# Fitting a nanobody to a Roseateles glutaredoxin-domain protein

The surface this nanobody covers consists of the end of a helix, a following loop that presents a leucine, and a neighbouring strand. It belongs to a glutaredoxin domain-containing protein from Roseateles, and the sequence here may be just one domain of it.

Target: MAWRELWPLLAIVAVVWGLSTWARQGLHEGQAQSLRERAKPGDIVMLSSRSCAYCSQAREWFEAERIPYAECFIESNAQCAQRFRETLAQGTPTFLVRGQVIVGLDRARMVALLEQAGAVQR

Starting nanobody: EVQLVESGGGLVQPGRSLTLSCAASGFTYDDTWSGWYRQAPGKQRELVAAIRLENTYYADSVKGRFTISRDNAKNSIYLQMNSLRPEDTALYYCARRIPSGGSSILVWGQGTQVTVSS

Predicted complex (target, then binder):
Amino acid sequence: MAWRELWPLLAIVAVVWGLSTWARQGLHEGQAQSLRERAKPGDIVMLSSRSCAYCSQAREWFEAERIPYAECFIESNAQCAQRFRETLAQGTPTFLVRGQVIVGLDRARMVALLEQAGAVQR
Amino acid sequence: EVQLVESGGGLVQPGRSLTLSCAASGFTYDDTWSGWYRQAPGKQRELVAAIRLENTYYADSVKGRFTISRDNAKNSIYLQMNSLRPEDTALYYCARRIPSGGSSILVWGQGTQVTVSS
């Protein structure tokens, strides 16, 4: 009965939702391109654990975007576990980006560190 | 703004004790890791001891000699250093993991010098 009167509102919500998701995807794609251009092998190390859902999400993103990274598991690699403890991070994933610590997948901070370190090291 | 201020460093003879203090301001989180690092001249900074809630960690080189503790009422952590050795000589830093945005950052103090010499 009121469906015809609600249809325009549903359309607006769908458009807003669609534009929001499109904008987020564009941001992450730009971040991925910046990381591909700046990261060298060894620049990004993910300190990971095997049953970590956020670690799986990060891995999928790095693989899909072809960003160079290394991963080690704190449960099976003593050096990885030691490095993780030294960060004082509460959980995984934790990234070492040219020796700097980022807890969780913070794409913007990761891009910023590679831009800054690249400029300084040149 | 969060600030950490270390105190209690100094010059002591081998075998003596010191207690380091780290007072935090602008932050009262008690469910994050906090710890003490040290850096000797020409060496990399290393984690010495850490505490989160009731969990503690100690580097092998200090186990049994150093004790980390926390006083939430004073928003402070402490490092009791017993049986000090010349190799414990370093600049000691307090650090605390603090939420920031959707992530966290490690906030550092300026450091307090500990020198163990006869």

All structures and binding effects here are computed, and none has been measured. Numbering runs sequentially along each chain and follows no antibody scheme.

In the starting model, binder residues W33, Y37, L47 and L106 gather around target L88. The binder's Y37, R97 and S103 hydrogen-bond to the target backbone at E86, T87 and V103 respectively, while its Y57 meets target Q82 and R85. Each candidate is built on, and compared with, the best design so far, which we call the working design.

## W33I/R97V

The bottom line on W33I/R97V is poorer predicted binding. In the binder, W33 of CDR1 lies against target L88, and R97 of CDR3 bonds to the backbone of target T87. Isoleucine offers less surface than tryptophan, and valine has no side-chain donor. The candidate has no reliable pose, and either swap could be responsible.

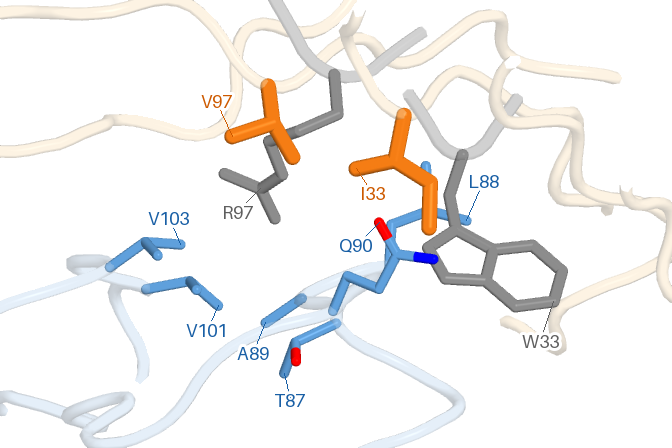
W33I/R97V near target T87, L88 and Q90, with old side chains gray, new ones orange and target residues blue. Throughout, dashed lines are the polar contacts of just the one model drawn; the text follows the consensus of the predictions, so the two can differ.

## S103G

The S103G candidate loses predicted strength against the working design. Binder S103 hydrogen-bonds to the backbone of target V103, whereas the glycine version cannot be placed with confidence. Glycine removes the hydroxyl and makes CDR3 more flexible, and either effect could account for the loss.

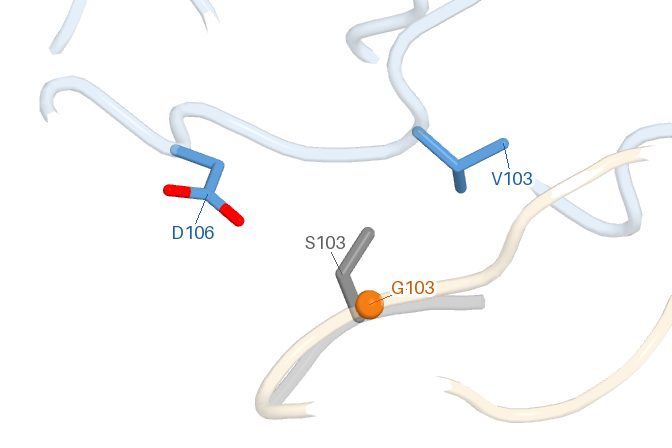
S103G beside target V103 and D106.

## R97I/S103T/S104G

Built into the working design, R97I/S103T/S104G is predicted to loosen binding. Isoleucine cannot reproduce the arginine's bond to target T87. Threonine keeps a hydroxyl at binder position 103, and glycine replaces a serine that only grazes target V103. No dependable pose emerges, and the three effects cannot be separated.

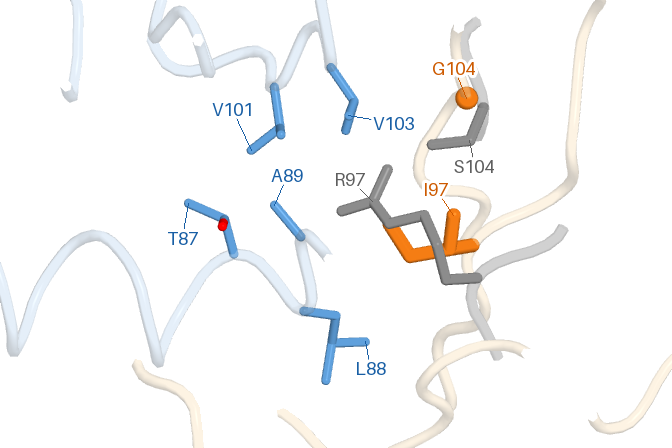
R97I and S104G with target T87, L88 and V103.

## Y57Q

For Y57Q, the prediction is poorer binding. Binder Y57, in CDR2, hydrogen-bonds to target Q82 and rests against target R85. Glutamine can also form hydrogen bonds, yet the candidate finds no convincing placement. This suggests that the ring's reach or flat surface matters in the starting arrangement.

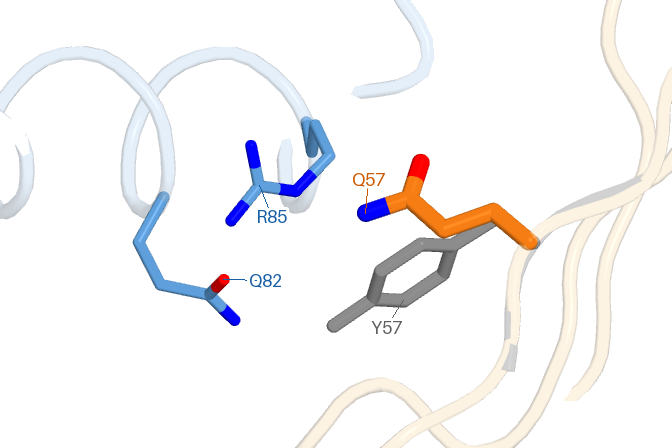
Y57Q laid onto the earlier pose, beside target Q82 and R85.

## W33Y/S34R/S103R

The modelled interaction of W33Y/S34R/S103R is weaker than the working design's. The binder ring against target L88 shrinks, and arginines replace two serines, one brushing that leucine and one bonded to target V103. Their bulk and charge may be hard to accommodate, though the pose is too uncertain to tell.

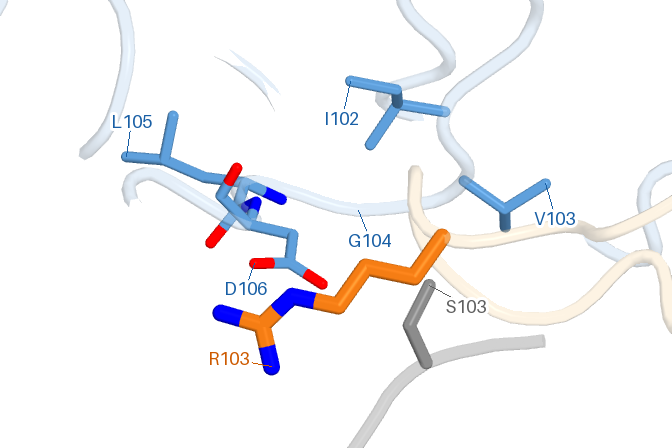
S103R laid onto the earlier pose, along target I102 to D106.

## R97L

On its own, R97L loosens predicted binding and leaves the nanobody without a clear placement. Leucine might seem a natural neighbour for target L88, but its side chain cannot bond to the backbone of target T87 as arginine does. The likely reading is that binder position 97 benefits from a hydrogen-bond donor.

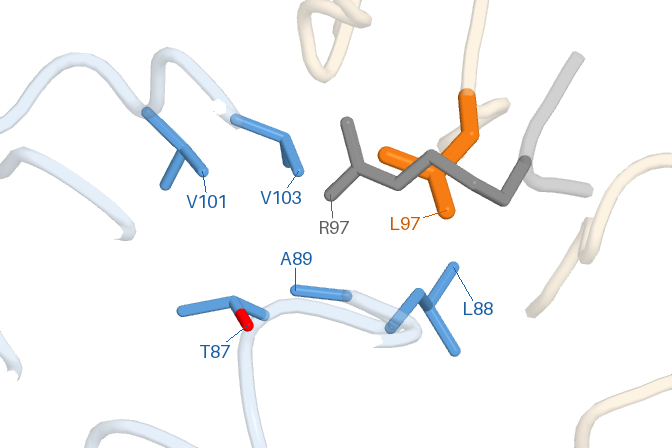
R97L facing target T87, L88 and A89.

## S104G

S104G comes out with poorer computed binding and no trustworthy pose. Binder S104 makes only glancing contact with target V103, so the contacts do not explain the loss. A glycine added to an already glycine-rich stretch of CDR3 may make the loop too mobile.

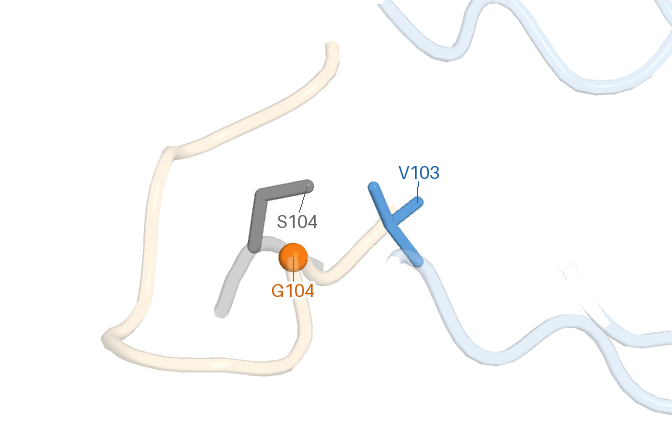
S104G next to target V103.

## L106W

The L106W candidate is expected to bind less strongly than the working design. Binder L106, late in CDR3, belongs to the hydrophobic cluster around target L88. Tryptophan is also hydrophobic but much larger and may not fit, although there is no reliable pose in which to check for crowding.

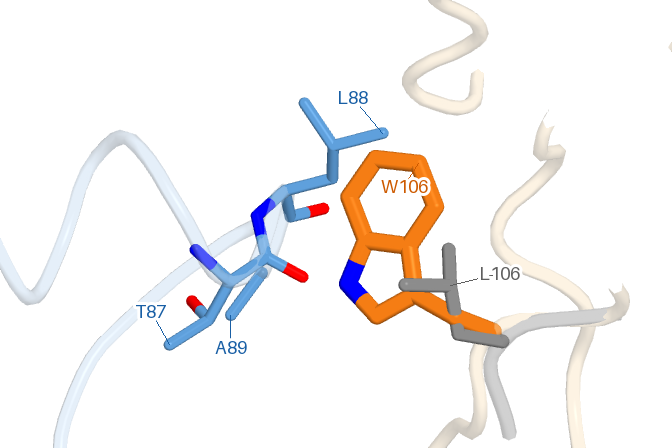
L106W laid onto the earlier pose, near target T87, L88 and A89.

## D31N/R97G/S103T

Introducing D31N/R97G/S103T weakens predicted binding, and the docking is uncertain. Binder D31 only skims target Q90, and threonine retains a hydroxyl where serine bonds to target V103. Losing the arginine's bond to target T87 is a plausible cause, given R97L, but it is not isolated here. The starting nanobody remains the working design.

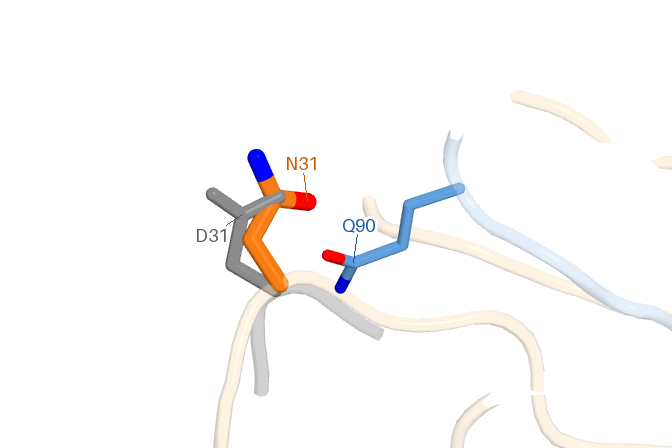
D31N laid onto the earlier pose, beside target Q90.

## R97H/I98V/S103T

The bottom line on R97H/I98V/S103T is improved predicted binding, and all three CDR3 swaps are carried forward. Where arginine bonds to target T87 alone, binder H97 hydrogen-bonds to the target backbone at T87, L88 and A89 and lies against the latter two residues. A compact polar ring seems well suited to a loop that offers both backbone partners and nonpolar side chains.

Binder T103 gives up the serine's bond to target V103 and settles against target G104 and D106, while binder S104 now pairs backbone to backbone with target V103. Binder position 98 has no persistent contact before or after. Elsewhere, binder A50 gains contact with target L88 and binder R52 with target Q90, while the binder's Y57 and L106 lose their packing against target R85 and L88 respectively.

The interface adjusts broadly, so the credit belongs to the combination. S103T also occurs in two weaker candidates, which shows that it is no guarantee of a gain.

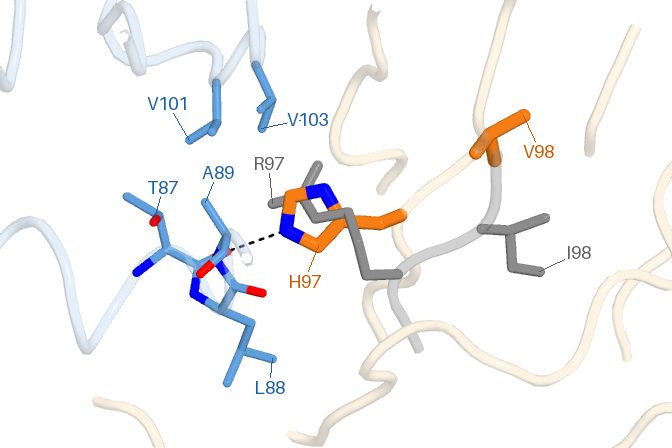
R97H and I98V with target T87, L88 and A89.

## I105Y

The I105Y candidate gains predicted strength over the working design and replaces it. Both isoleucine and tyrosine at this CDR3 position lie against target R109, so the partner is unchanged. An aromatic face can interact favorably with arginine's flat, positively charged end, which probably explains the benefit. As the only swap, the tyrosine can take the credit.

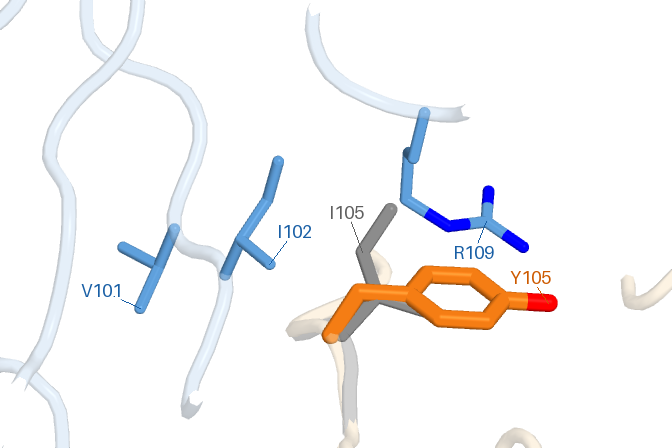
I105Y near target R109, V101 and I102.

## T32D/Y105V

Engineered into the working design, T32D/Y105V greatly loosens predicted binding, with no credible pose. Valine removes the ring lying against target R109, and aspartate adds charge where binder T32 lightly meets target Q90. The result fits a preference for an aromatic at binder position 105, though the CDR1 swap may contribute.

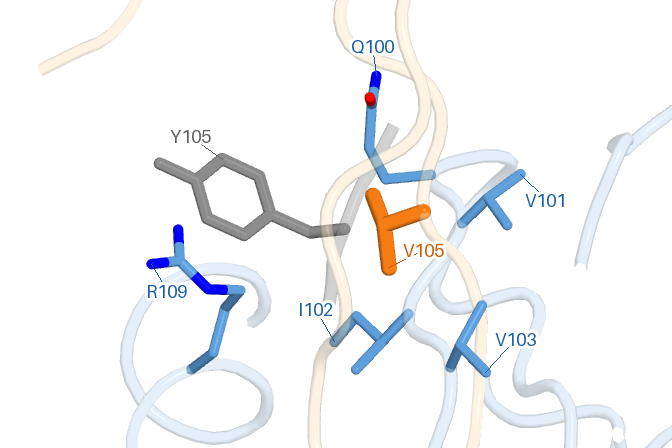
Y105V laid onto the earlier pose, with target R109 and Q100 to V103.

## S104W

For S104W, the verdict is far poorer predicted binding. Binder S104 shares a main-chain hydrogen bond with target V103. Tryptophan could make the same bond in principle, yet the candidate has no well-defined pose, perhaps because its bulk keeps the backbones apart. Together with the earlier glycine result, this suggests a site that suits a small residue with limited flexibility.

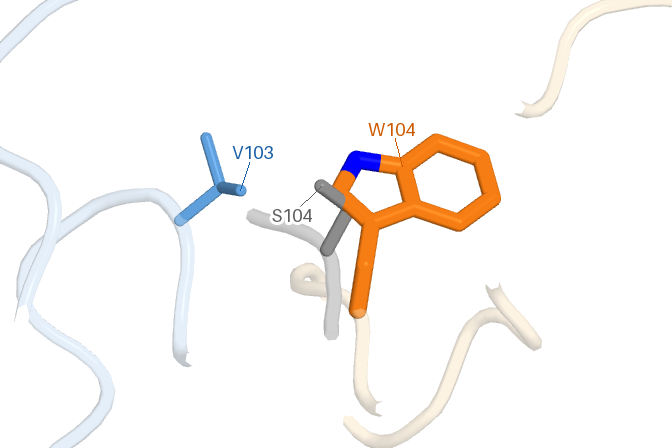
S104W beside target V103.

## D31K/G35A/H97Q

The modelled interaction of D31K/G35A/H97Q falls far below the working design's, and its geometry is unresolved. Before the swaps, the backbone of binder D31 bonds to target Q90, binder G35 just reaches target L88, and binder H97 both bonds to and leans on the target loop. Glutamine keeps polarity without the ring, alanine may crowd the leucine, and lysine reverses a charge. Any of these could matter.

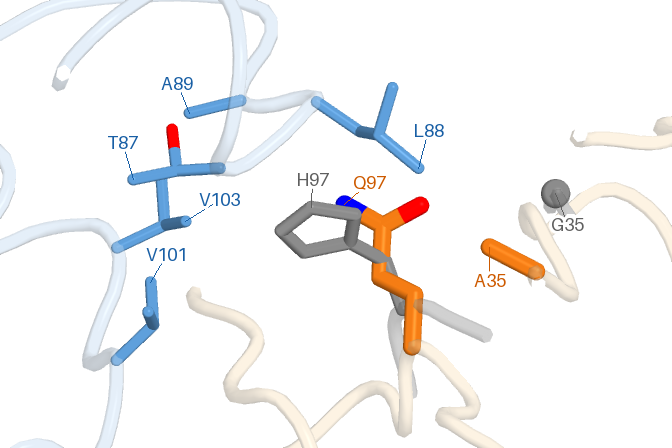
H97Q and G35A around target T87, L88 and A89.

## D31N/N55S

Added to the working design, D31N/N55S tightens predicted binding, and both swaps are kept. The contacts do not explain why. Binder position 31 goes from a backbone hydrogen bond with target Q90 to a marginal touch, and position 55, in CDR2, has no regular partner in either form. Removing a negative charge or altering loop preferences might help indirectly.

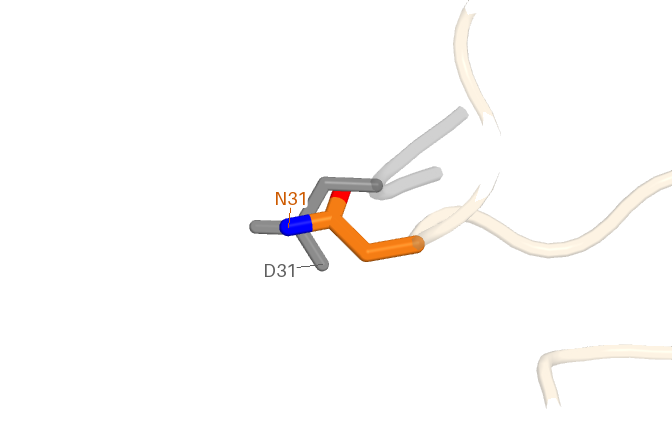
D31N, with no target residue near enough to be drawn.

## S34T/S100G/Y105D

S34T/S100G/Y105D gives far poorer computed binding, and the nanobody adopts a different pose. Binder position 34 loses its light contact with target L88. Aspartate at binder position 105 has no lasting contact, although one might expect it to pair with the tyrosine's partner, target R109. Binder position 100 leaves the fringe of target D106 and R109 and bonds through its backbone to target R83, which apparently does not compensate.

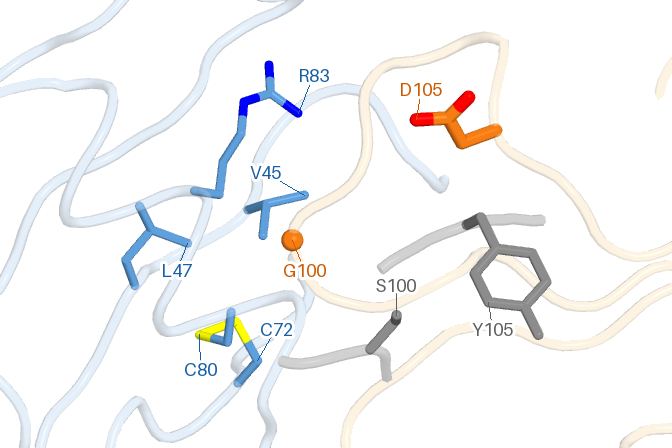
S100G and Y105D, with the old binder laid onto the new pose, near target C72, C80 and R83.

## H97R/S100R/T103S

The H97R/S100R/T103S candidate loses a great deal of predicted strength and cannot be docked reliably. Two swaps restore starting residues, removing the histidine ring from target L88 and A89 and the threonine methyl from beside target G104 and D106. That fits the earlier gain, but binder R100 also brings bulk and charge near target D106 and R109, so this is not a clean reversal.

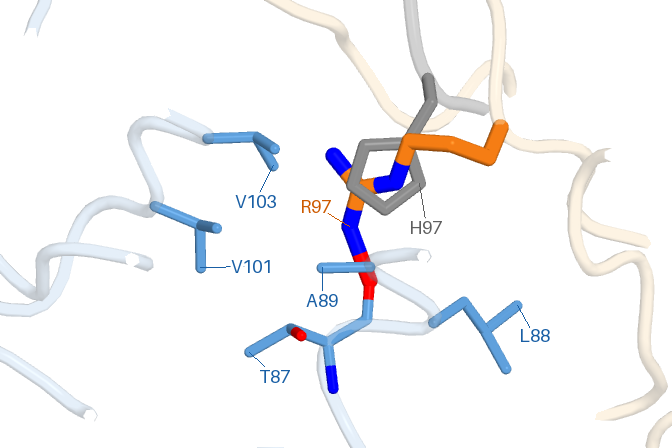
H97R opposite target T87, L88 and A89.

## T32M/W33D/S100H

Built into the working design, T32M/W33D/S100H sharply loosens predicted binding and leaves the pose in doubt. Binder T32 and S100 are peripheral, whereas binder W33 lies against both target L88 and Q90. Trading that broad ring for a small charged group beside a leucine is the likeliest cause, although it is not tested alone.

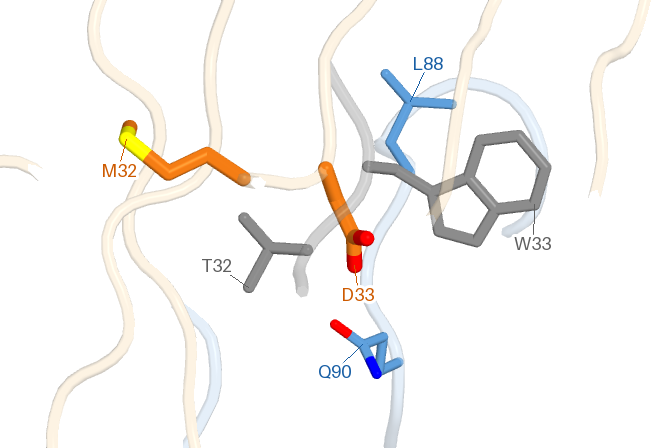
W33D and T32M laid onto the earlier pose, beside target L88 and Q90.

## The design with D31N/N55S/R97H/I98V/S103T/I105Y

The best design overall carries these six swaps. Its predicted binding is far better than the starting nanobody's, and its interface is modelled with moderate confidence.

Final nanobody: EVQLVESGGGLVQPGRSLTLSCAASGFTYDNTWSGWYRQAPGKQRELVAAIRLESTYYADSVKGRFTISRDNAKNSIYLQMNSLRPEDTALYYCARHVPSGGTSYLVWGQGTQVTVSS

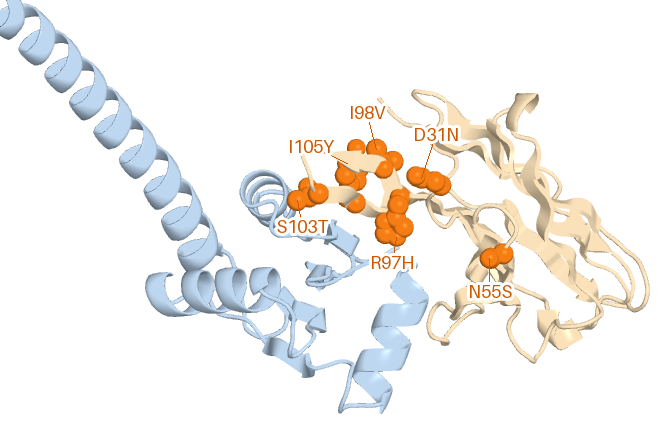
The whole final complex, with the target pale blue, the binder pale orange and side chains that differ from the start as orange spheres.

## What this target wants from a binder

The predictions favor a largely hydrophobic enclosure for target L88, supplied by binder W33, Y37, L47, A50 and H97. They also favor side chains that combine packing with hydrogen bonds to the nearby backbone, as binder Y37 does at target E86 and binder H97 at target T87 and L88. The histidine is supported as part of a set with binder V98 and T103, the last resting against target G104 and D106.

Along the target strand, the models favor backbone pairing, from binder S104 to target V103 and from binder L106 to target V101. Between these two binder residues, a tyrosine facing target R109 is the one gain traced to a single swap. Binder R52 against target Q90, and binder R45 and G109 at target R122, complete the interface but are untested.

The predictions argue against glycine or tryptophan at binder position 104 and, in the starting context, against R97L, S103G, Y57Q and L106W. Less directly, because the evidence comes from combined swaps, they discourage other aliphatic residues or glycine at binder position 97 and the replacement of binder W33, H97 or Y105.